Student: The target is a carrier domain-containing protein from Alphaproteobacteria.

Target sequence: MDSTAATDPDAVKERILELARVILKCESVGSQDHFLDLGGDSLVAPVLAGRIETEFGTRPEMEDIFTRSFGELAELVSAASASRR

Starting nanobody sequence: EVQLVESGGGVVQPGGSLRLSCAASGFTGIFDLMYWYRQAAGIERELIASISSDGRTDYVDSVKGRFTISRDNSENTMYLQMNSLRAEDTGLYYCAAMRIYRGRYSVDTYWGQGTLVTVSS

A model of the two together, with the target as the first chain:
């Protein structure tokens, strides 16, 4: 069942928001939020990237973590994960 | 202009060690993040180790316990000590350094040219 969740864009987004919430120790994380605005820093960024890789088989670029909203990041991860077999 | 230059690559046998260096010039501050990627032929580059300006480190599982990243902020130089090398460690090793501009959601990222590591018997 996890592979179906990996190809569903809404499920990927919800999971990435939850990963960010836990890692950044926030009450909530929305798709318009940015990593840097929620207390993210250069130590935490690789941790988030690693968890995304573990769950979806693709690691986002460090630049994307620092510059994109979580919604945009989820779109990139969903697209890269779907191109895997 | 900012330039990153890697050195220390070469050919080693499995189980061997190499120490890579990445020297930055043209920059007088301290980078927020420095990190190493590697790229095997025909494969996307992978992040392997990173180090923050205050020395906190992170590693991917495949290199934990074998590789050690460090940096010398006074010399704007980063190092990667690679021990217990394996054939699958073969590839081009790139250093990168990043300045983070909080509030604008932007970064400046600088890349080196790469240094080749070949692990073969």

Every structure and effect discussed here is predicted, and none is measured.

Numbering sequentially along each chain, the first trial puts methionine in place of the binder's Tyr35, in CDR1. What happens?

Tutor: The change is predicted to be advantageous. Tyrosine only grazes the target's Met62, whereas methionine packs against it. A flexible, nonpolar chain probably settles against that hydrophobic neighbour more easily than a rigid ring does. This design becomes the reference, the best so far, on which further changes are made and judged.

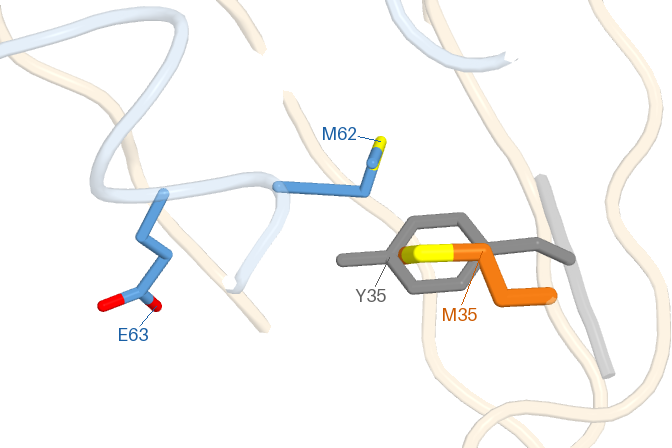
Methionine in place of binder Tyr35, with the old side chain gray, the new one orange, and target Met62 and Glu63 blue. Here and below, any dashes link polar atoms that lie close in one sampled model; the text goes by what most predictions agree on, which may be fewer bonds.

Student: What about tyrosine in place of Leu33, also in CDR1?

Tutor: That is predicted to be damaging. Leucine rests against the target's Ser42 and Met62, and with tyrosine the binder cannot be placed reliably. There are no new contacts to inspect, but the larger, more polar ring may not fit the space. Leu33 stays.

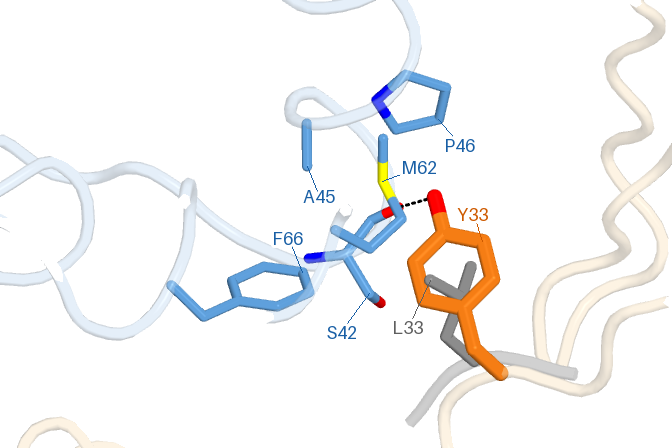
Tyrosine in place of binder Leu33, with target Ser42, Ala45, Pro46, Met62 and Phe66.

Student: In CDR2, how does valine in place of Asp54 fare?

Tutor: It is predicted to be tolerated, with no clear gain or loss. Both residues lie against the target's Leu43. Valine might seem the more natural partner for a leucine, but it finds nothing new to touch, and the reference keeps aspartate.

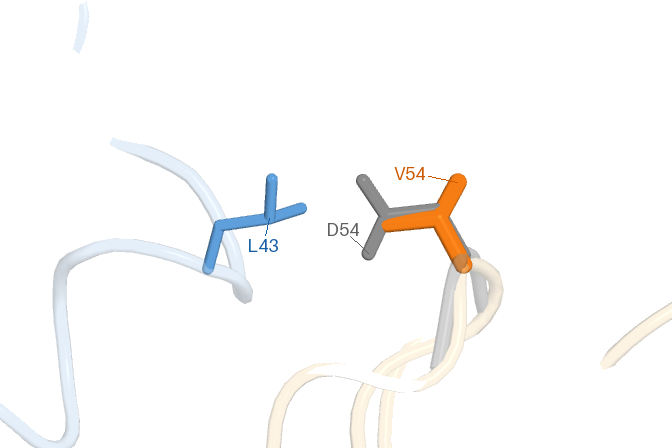
Valine in place of binder Asp54, beside target Leu43.

Student: And methionine in place of Ser52, in the same loop?

Tutor: This one is predicted to be damaging. Serine touches the target's Leu43, while methionine reaches Ser42 and Pro46 as well. Elsewhere, however, binder Asp32 loses its backbone hydrogen bond to target Ser42, and binder Met98 loses contact with target Met62. The longer chain may win its contacts by nudging the other loops out of position, so it is not kept.

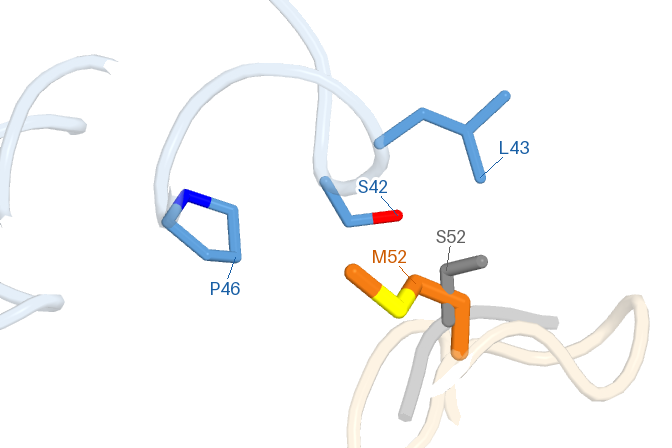
Methionine in place of binder Ser52, with target Ser42, Leu43 and Pro46.

Student: Suppose methionine in place of Ser52 comes with valine in place of Asp58, both in CDR2?

Tutor: Together they are predicted to be damaging, and the reference stands. The binder's Met52 touches target Ser42 and Leu43. Its Val58 keeps aspartate's contact with target Pro46 and adds Leu43, but gives up a salt bridge to Arg59. Binder Leu33 gains target Phe66, yet the bond between binder Asp32 and target Ser42 disappears again. That repeated loss suggests methionine is still a poor fit.

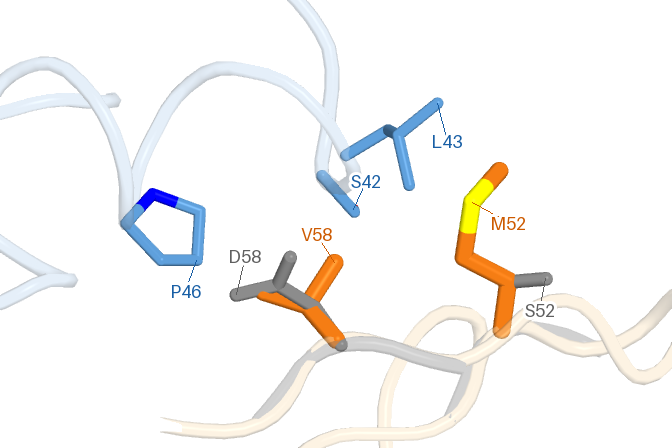
Valine in place of binder Asp58 and methionine in place of Ser52, with the old binder overlaid on the new pose, near target Ser42, Leu43 and Pro46.

Student: What comes of serine in place of Met35 in CDR1, along with tyrosine in place of Arg102 in CDR3?

Tutor: The pair is predicted to be damaging, so neither is retained. Serine loses methionine's packing against target Met62 and finds no stable partner. Arginine touches target Leu36 and donates hydrogen bonds to the backbone of Leu36 and Gly40, while tyrosine preserves only the packing. Either loss could matter, and this trial cannot separate them.

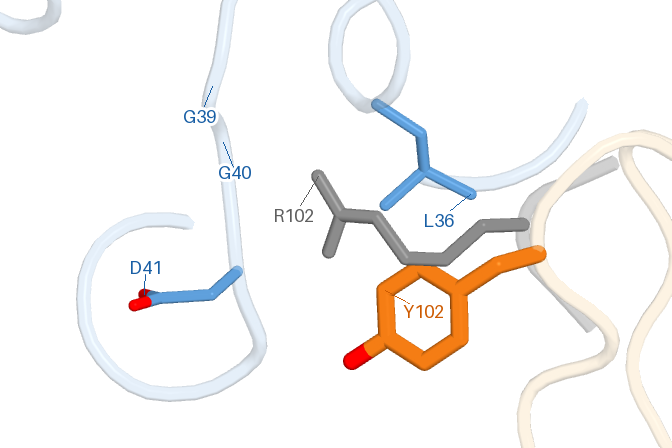
Tyrosine in place of binder Arg102, with target Leu36, Gly39, Gly40 and Asp41.

Student: How about arginine in place of Asp32, in CDR1?

Tutor: Reversing that charge is predicted to be damaging. Both versions make the backbone hydrogen bond to target Ser42, so the contacts do not explain the result. Aspartate remains.

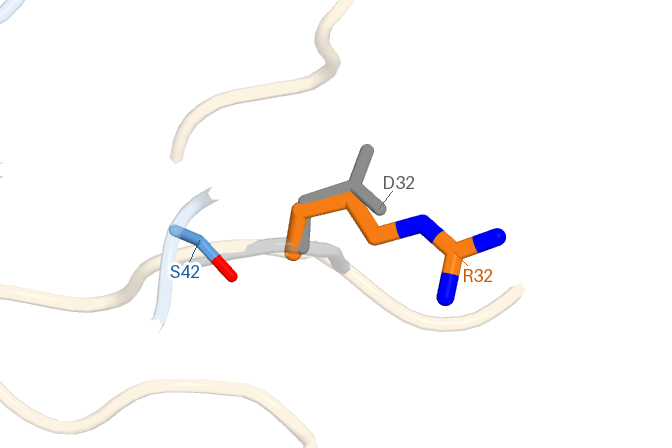
Arginine in place of binder Asp32, beside target Ser42.

Student: What does phenylalanine in place of Val107 do in CDR3?

Tutor: It is predicted to be severely damaging. Valine nestles against the target's Glu63, Phe66 and Thr67, and the variant has no dependable bound arrangement. That helical surface plausibly leaves room for a compact branched side chain but not an aromatic ring. The reference keeps valine.

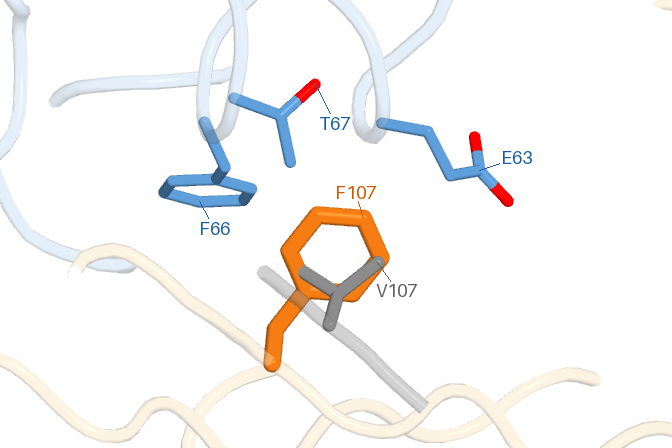
Phenylalanine in place of binder Val107, with target Glu63, Phe66 and Thr67.

Student: Next comes methionine in place of Asp54 in CDR2, with phenylalanine in place of Ile100 in CDR3. What is the result?

Tutor: This combination is also predicted to be severely damaging, and it is dropped. In the reference, the aspartate touches target Leu43, and the isoleucine spans target Leu36 and Phe66. After the changes, the binder's position is uncertain. Crowding by the ring is a reasonable suspicion, since position 54 accepts valine, but neither change is tested alone.

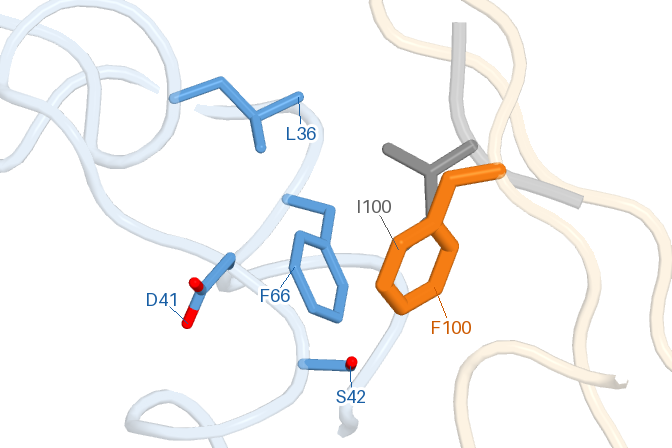
Phenylalanine in place of binder Ile100, with target Leu36, Asp41, Ser42 and Phe66.

Student: And serine in place of Tyr59, in CDR2?

Tutor: That is predicted to be tolerated, roughly level with the reference. Neither residue holds a lasting contact with the target, which may be why size matters little here. Binder Leu33 picks up target Phe66 without evident benefit, and the change is not carried forward.

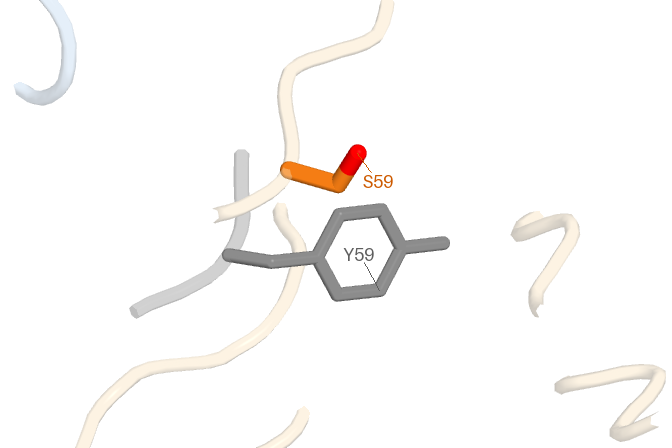
Serine in place of binder Tyr59, with no target residue near enough to be drawn.

Student: Back in CDR1, what about threonine in place of Asp32?

Tutor: Threonine is predicted to be damaging. The backbone hydrogen bond to target Ser42 gives way to a glancing touch. That cannot be the whole story at this position, because arginine keeps the bond and also fares worse. Aspartate may help through its charge or the loop's shape, and it stays.

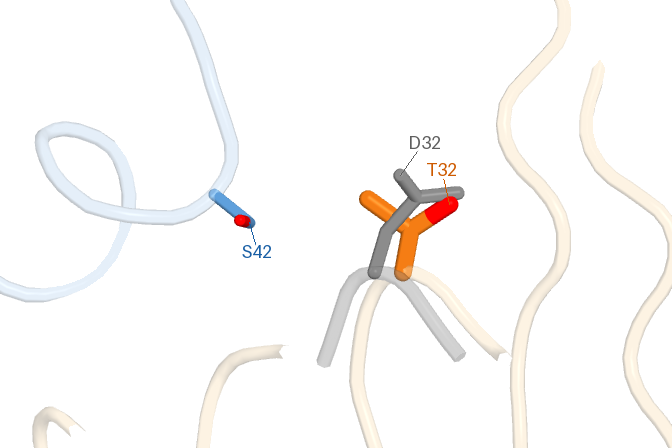
Threonine in place of binder Asp32, beside target Ser42.

Student: How does leucine in place of Arg102 turn out in CDR3?

Tutor: The change is predicted to be damaging and is set aside. No trustworthy pose emerges, and a leucine side chain cannot supply arginine's hydrogen bonds to the target backbone at Leu36 and Gly40. The earlier tyrosine variant lacks them too, which suggests that packing alone is insufficient here.

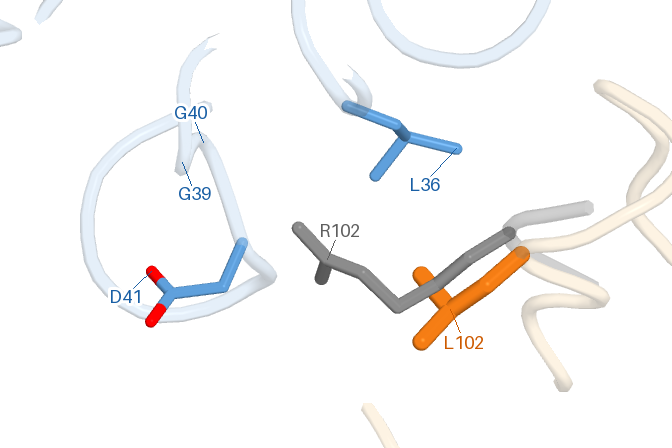
Leucine in place of binder Arg102, with target Leu36, Gly39, Gly40 and Asp41.

Student: What of serine in place of Asp58 in CDR2, plus threonine in place of Ile100 in CDR3?

Tutor: They are predicted to be severely damaging, leaving the reference as it is. The original residues touch target Pro46 and Arg59, and Leu36 and Phe66, respectively, whereas the variant cannot be positioned with confidence. A small polar threonine may cover the hydrophobic Leu36 and Phe66 poorly, although serine could share the blame.

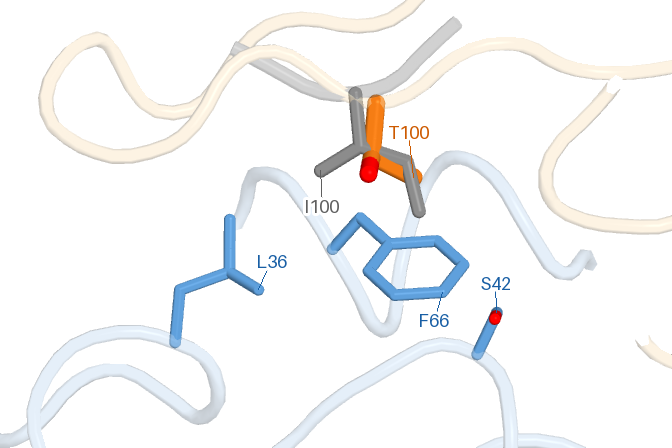
Threonine in place of binder Ile100, with target Leu36, Ser42 and Phe66.

Student: What happens with asparagine in place of Ser52, in CDR2?

Tutor: Asparagine is predicted to be tolerated, making little difference, so serine stays. Each contacts target Leu43. Taken with the methionine result, this suggests room for a modest polar residue but not a long chain.

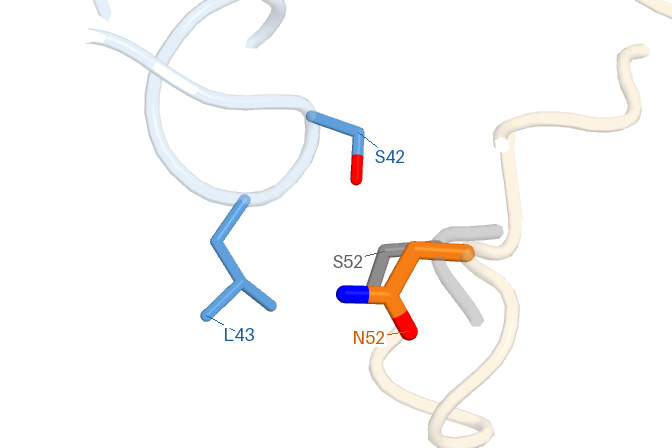
Asparagine in place of binder Ser52, with target Ser42 and Leu43.

Student: And asparagine in place of Asp58 in CDR2, together with leucine in place of Tyr105 in CDR3?

Tutor: The two are predicted to be advantageous, and both enter the reference. Asparagine still touches target Pro46 but lacks the salt bridge to Arg59. Leucine keeps tyrosine's packing against target His34 and Asp37, loses the Thr67 contact and the hydrogen bond to Asp37, and gains Leu36. Nonpolar contact between the leucines may outweigh polar bonds that must compete with water, but neither change can be credited individually.

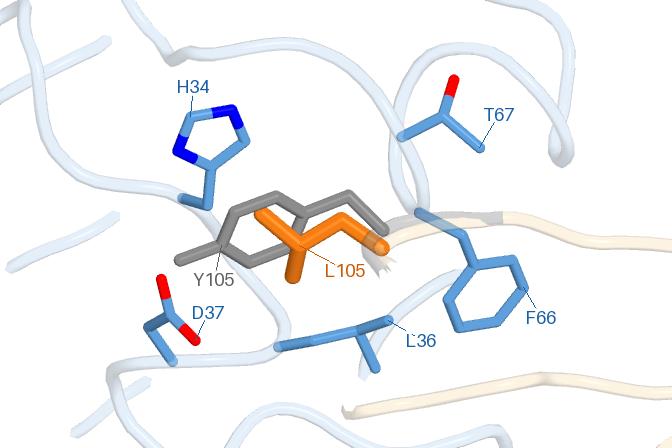
Leucine in place of binder Tyr105, with target His34, Leu36, Asp37, Phe66 and Thr67.

Student: How does valine in place of Arg56 do, in CDR2?

Tutor: It is predicted to be advantageous and joins the reference. Valine lies against target Leu43, as arginine does. The gains appear elsewhere: binder Leu33 now meets target Met62, and binder Ser52 meets target Ser42 and Leu43. A shorter, uncharged side chain may let the neighbouring residues settle closer.

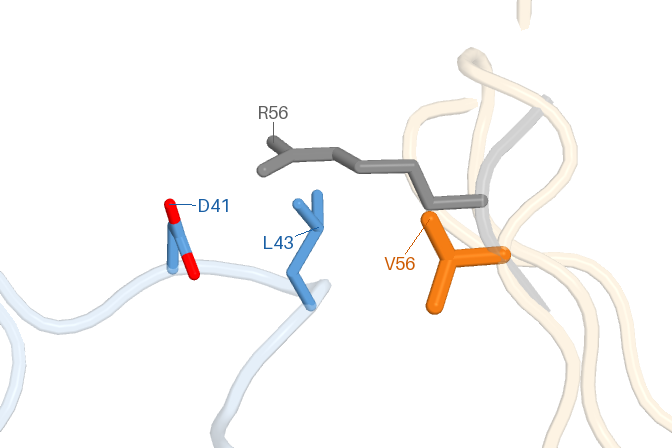
Valine in place of binder Arg56, with target Asp41 and Leu43.

Student: Which design comes out best overall?

Tutor: The one with methionine in place of Tyr35, valine in place of Arg56, asparagine in place of Asp58 and leucine in place of Tyr105. It is predicted to be far better than the starting nanobody, though confidence in its modelled interface is moderate.

Final sequence: EVQLVESGGGVVQPGGSLRLSCAASGFTGIFDLMMWYRQAAGIERELIASISSDGVTNYVDSVKGRFTISRDNSENTMYLQMNSLRAEDTGLYYCAAMRIYRGRLSVDTYWGQGTLVTVSS

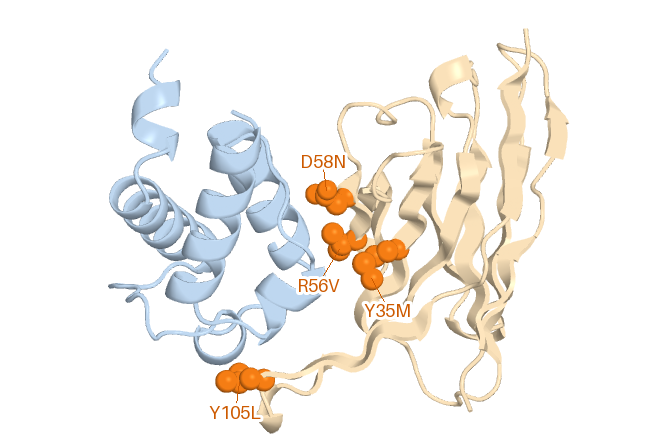
The whole final complex, with the target pale blue, the binder pale orange and the side chains that differ from the start as orange spheres.

Student: So what does this target want from a binder?

Tutor: The predictions favor aliphatic side chains of fitting size over its hydrophobic residues. In the binder's CDR3, Ile100 covers target Leu36 and Phe66, binder Leu105 adds to the cover of Leu36, and binder Met98 and Val107 lie along the helix bearing Phe66. In CDR1, Leu33 and Met35 meet target Met62. In CDR2, Val56 and a small polar residue at 52 suit target Leu43, while binder Asn58 rests on target Pro46.

Among polar features, they favor keeping the binder's Asp32 beside target Ser42, and its Arg102 bonded to the target backbone. The salt bridge to target Arg59 and the hydrogen bond to Asp37 appear dispensable, at least when the binder carries Asn58 and Leu105 together.

On the binder, the predictions argue against aromatic rings at 33 and 107 and against methionine at 52. Less certainly, since the evidence comes from paired changes, they also discourage a bulky or polar replacement for Ile100. Extra contacts seem worthwhile only when the neighbouring loops stay well seated.